The target is mouse RNA-binding protein 12B-A (Rbm12b1), in a sequence that may represent just one domain. The site is mostly loops, with a little strand, and is rich in arginine and lysine, mixed with some acidic residues and tyrosines. The binder is an antibody Fv.

Target sequence: FYVHLKNLSLNTNKRDLRNLFRDTDLTNDQIKFVYKDERRTRYAFVMFKNQKDYNTALGLHKTVLQYRPVLIDPVSR

Starting design: VH: QVQLVQSGAEVKKPGASVKVSCKGSGYTFTDYYMHWVRQAPGQRLEWIGEINPYSGDTKYNQKFKGRVTLTVDISASTAYMELSSLRSEDTAVYYCARDEGYYDAFDIWGQGTLVTVSS VL: DVVMTQSPLSLPVTPGEPASISCRSSQSLVYSEGYTYLSWYLQKPGQSPQLLIYKVSNRDSGVPDRFSGSGSGTDFTLKISRVEAEDVGVYYCMQGTHWPYTFGQGTKVEIK

Here is the predicted structure of the unmutated complex.
């Protein structure tokens, strides 16, 4: 169960994402920041181990994190 | 209101250095890549490099062969571009530009700083 | 470096008429995640460049809807449906897919 996070602050770290998703069972190995040619982007992928946590995460779409609304889209794969 | 305000025009001799400042206001300075772009008279725009103001990480156009240094002063919300070993072909208007980062496009530009290199 | 080629380089227009500007890249501008980092800028006389279009077809905030972008791969177009006097200046395409970022030569749009 994967979600695509968009519009992240360049300052966002894995602890910030664990706090955003605090109602889920999320660990650092489930979080992958996206890089373009070794530069940090505003994208990440997060894997959830079950449907409940996945649905909880999707419900946080547009929640403000570090002054930016985080876009959270489902990923089929 | 988001603004980038640059330092004033410079006149330099060949072999000198120039340091151009770019002060950002109205936004979180450390959350946006800052780019530098120049435009020589009658020429196209040319990308010089970028800096992440949060980490200090830089990436440079190889054309400048280590002659350029990008820095920031976070407490002053100010980016700097220093270009050394100036040549007459470095005569140009130098712009700072904010990268929104989500679009990889330059959504806010400074007013430009004319640097004239003449003997 | 990726070469960006604009056509035409000079475009005299009558107010109220449409305008179309072509931009071609020497390499595909599609990045590995599927996005195409092609943007358009207008530099009005005596001013800094201003963003019009990002990611091929998305207008920046506050840009009038008479501006539209299209294209894919290596071939891109900016259209102005009805040119206004305030639209005069030099239009540039830029690619942000490959390092270093590169711009087209510019297309000077002027009232004839």
């Amino acid at each position: 169960f994967y979600v695509h996070l968009k519009n992240l602050s360049l300052n966002t770290n894995k602890r910030d994402l664990r706090n955003l998703f605090r109602d889920t069972d999320l660990t650092n190995d489930q979080i992958k920041f996206v890089y373009k040619d070794e530069r940090r982007t505003r994208y990440a992928f997060v894997m959830f181990k079950n449907q409940k946590d996945y649905n909880t995460a999707l419900g946080l779409h547009k929640t403000v994190l570090q002054y930016r609304p985080v876009l959270i889209d489902p990923v089929s794969r | 209101q988001v603004q980038l305000v640059q330092s004033g025009a410079e006149v330099k001799k060949p072999g000198a250095s120039v340091k151009v400042s770019c002060k950002g206001s109205g936004y979180t300075f450390t959350d946006y890549y800052m780019h530098w772009v120049r435009q020589a008279p009658g020429q196209r725009l040319e990308w010089i490099g970028e800096i992440n103001p949060y980490s200090g990480d830089t990436k440079y156009n190889q054309k400048f062969k280590g002659r350029v240094t990008l820095t920031v002063d976070i407490s002053a919300s100010t980016a700097y571009m220093e270009l050394s070993s100036l040549r007459s072909e470095d005569t140009a208007v130098y712009y700072c530009a904010r990268d929104e980062g989500y679009y990889d496009a330059f959504d806010i530009w400074g007013q430009g700083t004319l640097v004239t290199v003449s003997s | 470096d990726v070469v960006m080629t604009q056509s035409p380089l000079s475009l005299p227009v009558t107010p109220g008429e449409p305008a179309s500007i072509s931009c071609r890249s020497s390499q595909s501008l599609v990045y590995s995640e599927g996005y195409t980092y092609l943007s358009w800028y207008l530099q009005k006389p005596g001013q800094s460049p201003q963003l019009l279009i990002y990611k091929v077809s998305n207008r920046d905030s506050g840009v009038p809807d008479r501006f539209s972008g299209s294209g894919s791969g290596t071939d891109f177009t900016l259209k102005i449906s009805r040119v206004e006097a305030e639209d005069v200046g030099v239009y540039y395409c830029m690619q942000g897919t490959h390092w270093p970022y590169t711009f087209g030569q510019g297309t000077k749009v002027e009232i004839k």

All structures and outcomes here are computed, and none has been checked by experiment. Numbering runs sequentially along each chain and follows no antibody scheme.

In the starting model, heavy-chain Glu50, Asp99 and Asp104 form salt bridges with target Arg39, while heavy-chain Asp31 pairs with target Arg42 and Arg68. The light chain mainly meets target Lys36 and Asp37. Each round is built on, and compared with, the current lead, initially the starting design.

Round 1, light-chain Ser39→Asn, scores slightly below the start and is dropped. This CDR-L1 serine has no steady target contact, and the variant cannot be placed reliably, so contacts offer no explanation.

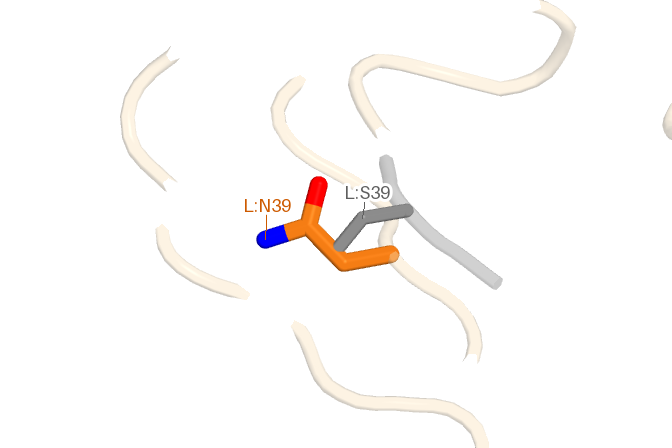
Light-chain Ser39→Asn, with the old side chain gray and the new one orange; target residues, blue in close-ups, are too distant to appear here. Here and below, any dashes link polar atoms that lie close in one sampled model; a bond that most other predictions lack is treated as absent in the text.

Round 2 combines heavy-chain Tyr102→Trp and Tyr103→Gly, and is expected to hurt. In CDR-H3, Tyr102 rests against target Lys6, Asn7 and Tyr43, while Tyr103 has no steady contact. The variant's binding geometry is uncertain. A larger ring may fit poorly, or glycine may loosen the loop. Both tyrosines stay.

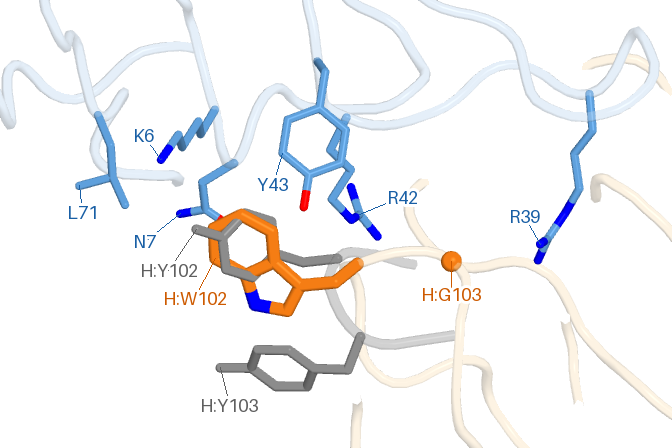
Heavy-chain Tyr102→Trp and Tyr103→Gly, with target residues including Lys6, Asn7 and Tyr43.

Round 3 makes heavy-chain Tyr54→Ser and Asp57→Tyr plus light-chain Glu33→Tyr and Tyr35→Asn, a set predicted to be advantageous. In CDR-H2, Tyr57 lies against target Glu38 and Arg39, and in CDR-L1, Tyr33 meets target Phe45. Neither acid had a steady contact. Meanwhile, Ser54 only grazes target Leu10 and Asn11, where tyrosine packed against Asn11, and Asn35 gives up the contact with target Tyr43. The new aromatic packing may outweigh what is lost, though no single change can be credited. All four carry forward.

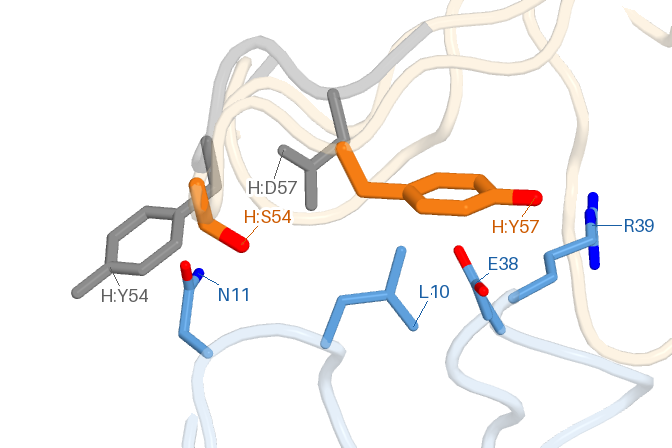
Heavy-chain Tyr54→Ser and Asp57→Tyr, with target Leu10, Asn11, Glu38 and Arg39.

Round 4, heavy-chain Glu100→Gln with light-chain Lys55→Gly, is predicted to be tolerated, without gain. Gln100 in CDR-H3 keeps the backbone hydrogen bond to target Arg42 but loses the salt bridge to Arg68. New hydrogen bonds, from heavy-chain His35 to target Arg39 and heavy-chain Tyr102 to target Asn7, may compensate. Light-chain position 55 has no steady contact either way. The lead stands.

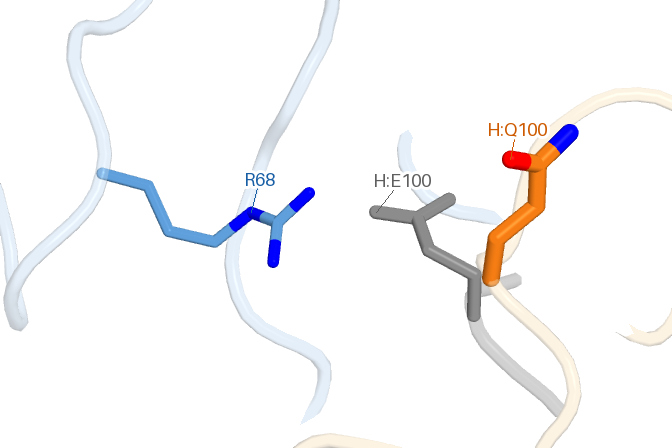
Heavy-chain Glu100→Gln beside target Arg68.

Round 5, light-chain Gly34→Asp, scores about level with the current lead and is not kept. Neither residue engages the target from this CDR-L1 position, and added packing between light-chain Trp99 and target Lys36 brings no evident benefit.

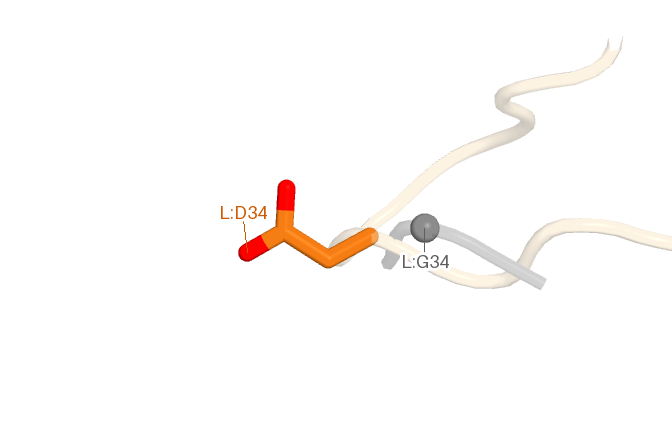
Light-chain Gly34→Asp, with no target residue near enough to draw.

Round 6 brings together light-chain Ser39→Asn, Lys55→Gly and Trp99→Tyr, and is expected to help. In CDR-L3, Trp99 hydrogen-bonds to target Asp37 and packs against Arg39, whereas tyrosine only brushes that loop. The other two positions make no steady contact. Elsewhere, light-chain Tyr101 gains a hydrogen bond to target Lys36, heavy-chain Tyr102 gains one to target Asn7, and light-chain Tyr33 reaches target Val34. Heavy-chain Glu50 loses its packing with target Arg39, and heavy-chain Glu100 its salt bridge. The smaller ring may let the interface resettle, but it is not tested alone. All three changes join the lead.

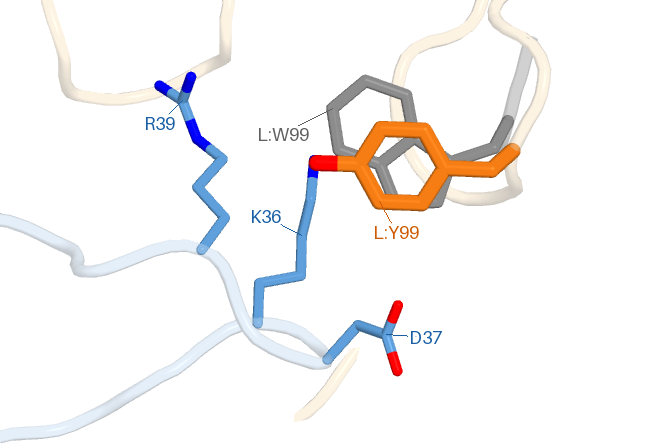
Light-chain Trp99→Tyr, with target Lys36, Asp37 and Arg39.

In round 7, light-chain Gly34→Asp and Asp60→Phe are predicted to be neutral. Neither position, in CDR-L1 and CDR-L2 respectively, holds the target before or after, although light-chain Tyr33 slips off target Val34. The pair is left out.

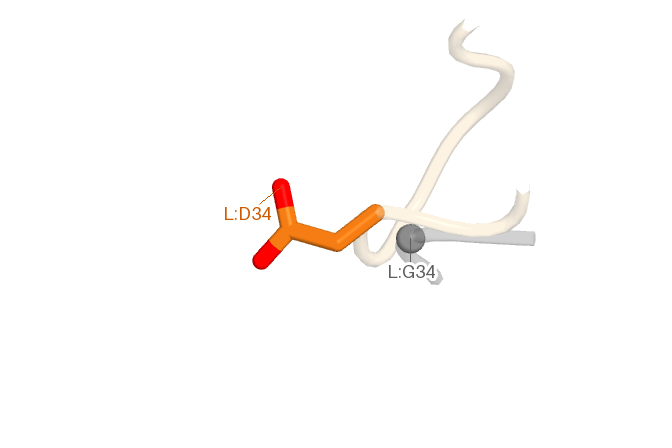
Light-chain Gly34→Asp, with no target residue in drawing range.

Round 8 tries heavy-chain Tyr32→Met and Lys59→Asn with light-chain Tyr99→Trp, and scores far below the current lead. Lys59 in CDR-H2 forms a salt bridge with target Asp37, which neutral asparagine cannot do. Tyr32 in CDR-H1 lightly touches target Leu10, Arg42 and Arg68, and Tyr99 is similarly peripheral. With no dependable pose for the variant, the cause stays open, and nothing is kept.

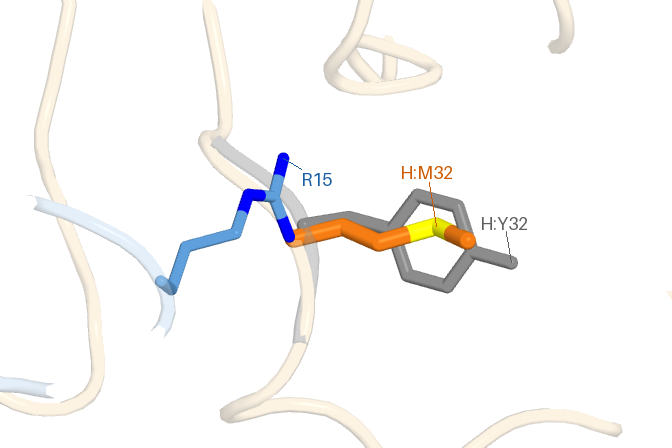
Heavy-chain Tyr32→Met, with the old binder laid onto the new pose and target Arg15 drawn.

Round 9, heavy-chain Lys59→Arg with light-chain Tyr33→Asp, Gly34→Asp and Asp60→Phe, is predicted to be advantageous. Arg59 preserves the salt bridge to target Asp37. Asp33 surrenders the tyrosine's packing against target Val34 and Phe45, and the other two positions remain out of contact. Heavy-chain Tyr102 also loses packing with target Asn7, and light-chain Tyr101 its bond to target Lys36. These contacts do not explain the gain, though a more acidic CDR-L1 might suit the basic target at longer range. All four changes are adopted.

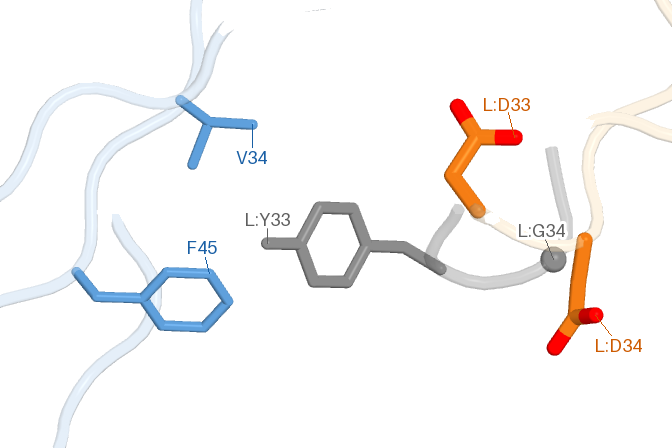
Light-chain Tyr33→Asp and Gly34→Asp, with target Val34 and Phe45.

Round 10 alters CDR-H2 through heavy-chain Ser55→Asp, Gly56→Ser and Arg59→Lys, and is expected to hurt slightly. Positions 55 and 56 have no steady partner in either version. Lys59 merely skims target Glu38, so losing arginine's bridge to target Asp37 may contribute. The lead is unchanged.

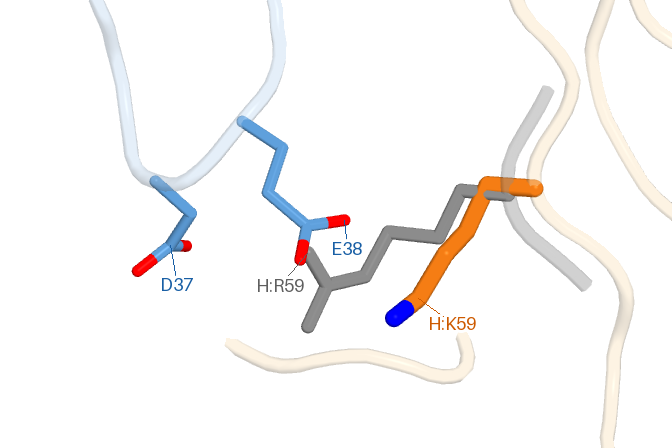
Heavy-chain Arg59→Lys, with target Asp37 and Glu38.

Round 11, heavy-chain Ser55→Tyr and Arg59→Lys with light-chain His98→Arg, is predicted to be damaging. Unlike serine, Tyr55 engages the target, bonding to the Leu10 backbone and both bonding to and packing against Arg40. However, position 59 loses its salt bridge, heavy-chain Asp31 its packing with target Arg68, and heavy-chain Tyr57 its packing with target Arg39. Position 98 in CDR-L3 stays unengaged. New contacts apparently can cost more valuable ones, and the set is discarded.

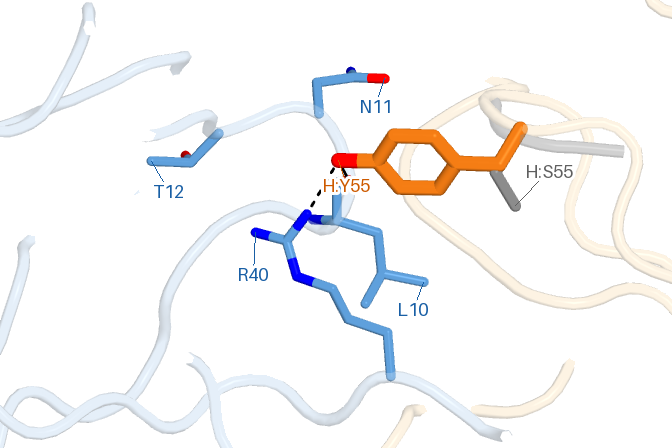
Heavy-chain Ser55→Tyr, with target Leu10, Asn11, Thr12 and Arg40.

Round 12 pairs heavy-chain Tyr33→Trp with Tyr57→Glu and is expected to hurt badly. Tyr33 in CDR-H1 sits against target Leu10 and Arg39 and hydrogen-bonds to the Arg40 backbone, while Tyr57 covers target Glu38 and Arg39. The variant has no trustworthy pose. Tryptophan might crowd the first site, and glutamate would replace ring packing with a negative charge near target Glu38. Neither is kept.

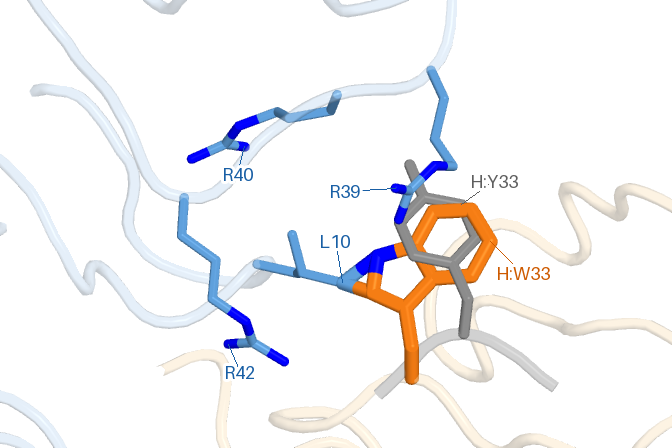
Heavy-chain Tyr33→Trp, with target Leu10, Arg39, Arg40 and Arg42.

Round 13, heavy-chain Thr28→Glu and Tyr57→Trp, scores above the current lead. In CDR-H1, threonine only grazes target Asn11 and Tyr67, whereas the longer glutamate packs against Tyr67. Trp57 keeps the contacts with target Glu38 and Arg39, perhaps covering their aliphatic stems better with its broader ring. Either change could be responsible, and both carry forward.

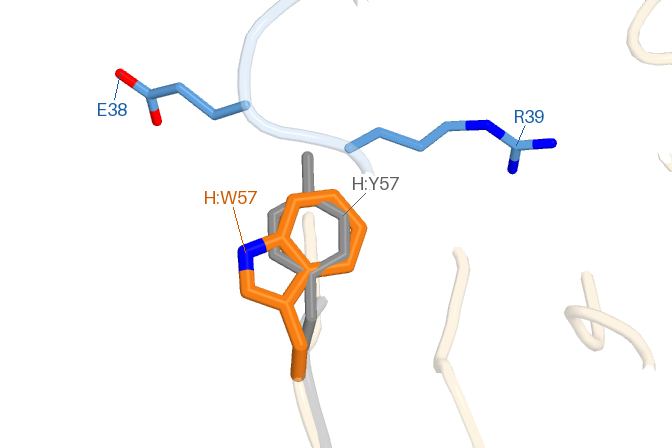
Heavy-chain Tyr57→Trp, with target Glu38 and Arg39.

Round 14 tests heavy-chain Glu100→Gln alone, and it is predicted to be damaging. Glutamate now scarcely reaches target Arg42, and glutamine only skims Arg42 and Arg68. Despite some gains elsewhere, heavy-chain Tyr102 loses packing with target Arg42 and Tyr43, and heavy-chain Glu28 with target Tyr67. Since this change was tolerated alongside another in round 4, its cost seems to depend on context. Glu100 stays.

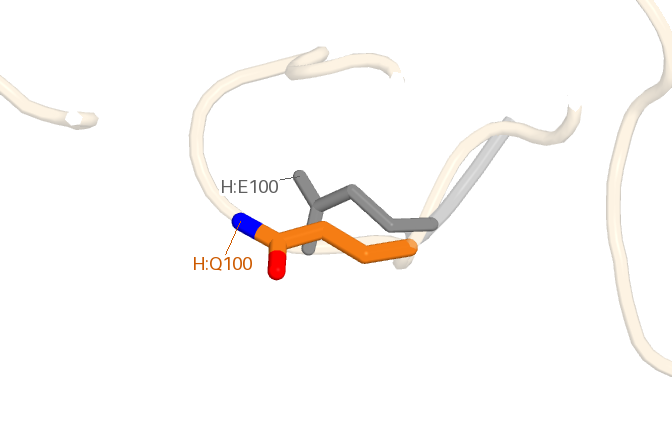
Heavy-chain Glu100→Gln, with no target residue close enough to show.

Round 15, heavy-chain Glu28→Tyr and Arg59→Lys with light-chain His98→Arg, comes out about even with the current lead. Tyr28 packs against target Tyr67 as glutamate does. Arg59 now lies near the like charge of target Arg39, while lysine instead bridges to target Glu38, without a net benefit. Arg98 finds no partner, and the lead holds.

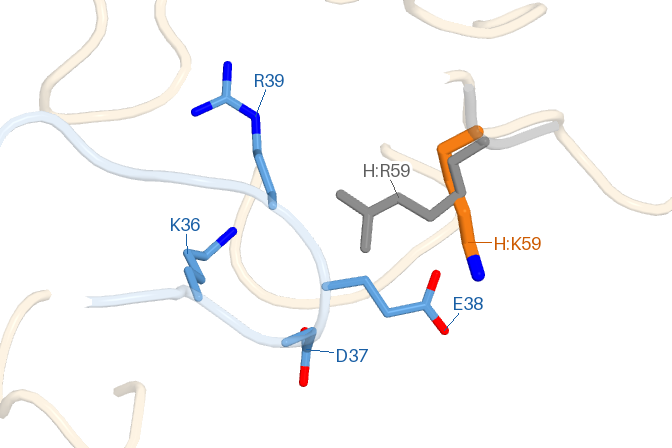
Heavy-chain Arg59→Lys, with target Lys36, Asp37, Glu38 and Arg39.

Round 16 makes only heavy-chain Arg59→Lys and light-chain His98→Arg, which are predicted to be tolerated but are not adopted. Neither new residue has a steady contact, and easing the charge crowding near target Arg39 yields no clear gain. This points toward heavy-chain Tyr55 as the problem in round 11, though the lead differed then.

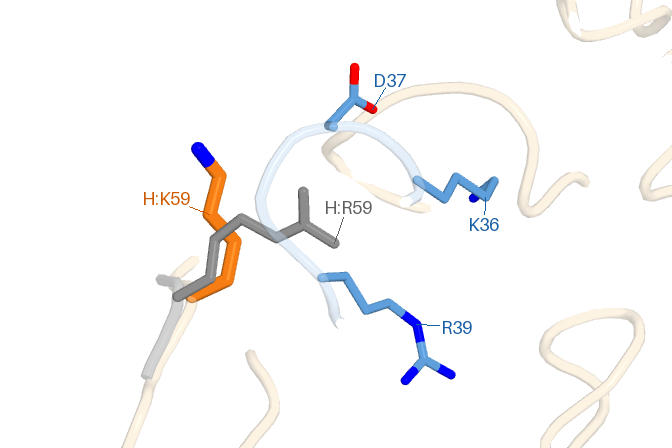
Heavy-chain Arg59→Lys, with target Lys36, Asp37 and Arg39.

Round 17, heavy-chain Glu28→Thr and Arg59→Tyr with light-chain His98→Arg, scores below the current lead and is dropped. Thr28 retreats to a glancing contact with target Asn11 and Tyr67, Tyr59 hardly reaches target Glu38, and Arg98 remains unengaged. Heavy-chain Asp31 also loses packing with target Arg68. These losses may outweigh gains around target Arg39 and Asn7.

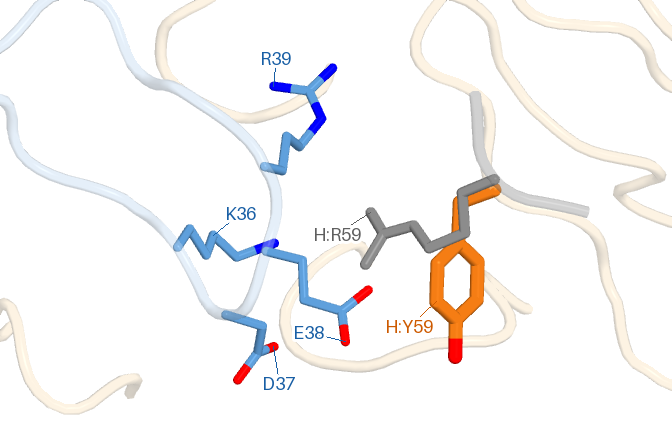
Heavy-chain Arg59→Tyr, with target Lys36, Asp37, Glu38 and Arg39.

The best design overall comes from round 13 and accumulates the changes of rounds 3, 6, 9 and 13. It scores far above the start, with moderate confidence in its modelled interface.

Final design: VH: QVQLVQSGAEVKKPGASVKVSCKGSGYEFTDYYMHWVRQAPGQRLEWIGEINPSSGWTRYNQKFKGRVTLTVDISASTAYMELSSLRSEDTAVYYCARDEGYYDAFDIWGQGTLVTVSS VL: DVVMTQSPLSLPVTPGEPASISCRSSQSLVYSDDNTYLNWYLQKPGQSPQLLIYGVSNRFSGVPDRFSGSGSGTDFTLKISRVEAEDVGVYYCMQGTHYPYTFGQGTKVEIK

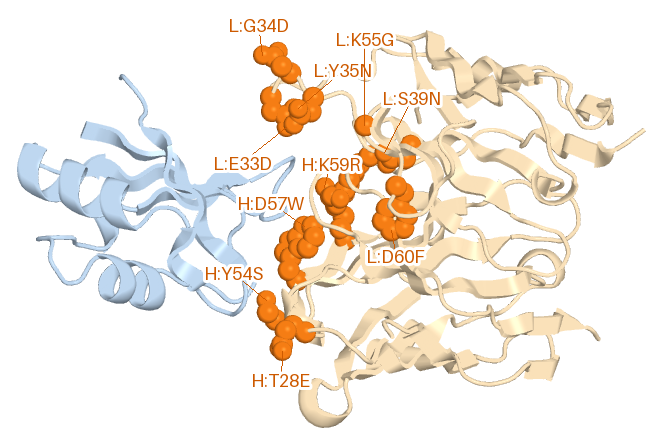
The final complex, with the target pale blue, the binder pale orange and side chains that differ from the start as orange spheres.

The predictions favor an acidic core facing the target's basic loops: heavy-chain Asp31 for target Arg42 and Arg68, and heavy-chain Glu50, Asp99 and Asp104 for target Arg39, with Asp104 also reaching target Lys36. These positions were never varied, so their importance is inferred from contacts. Around them, the models favor aromatic packing, with tyrosines at heavy-chain 33 and 102, tyrosine or tryptophan at heavy-chain 57, and light-chain Tyr31 and Tyr37 against target Lys36. Heavy-chain 28 appears to need enough reach to meet target Tyr67, which glutamate and tyrosine both provide. Heavy-chain 59 does best with arginine or lysine, and heavy-chain 100 with glutamate.

The predictions argue against tryptophan at heavy-chain 33 or 102, glycine at 103, an acid at 57, tyrosine at 55, methionine at 32 and a neutral residue at 59, although each of those warnings comes from changes made in combination.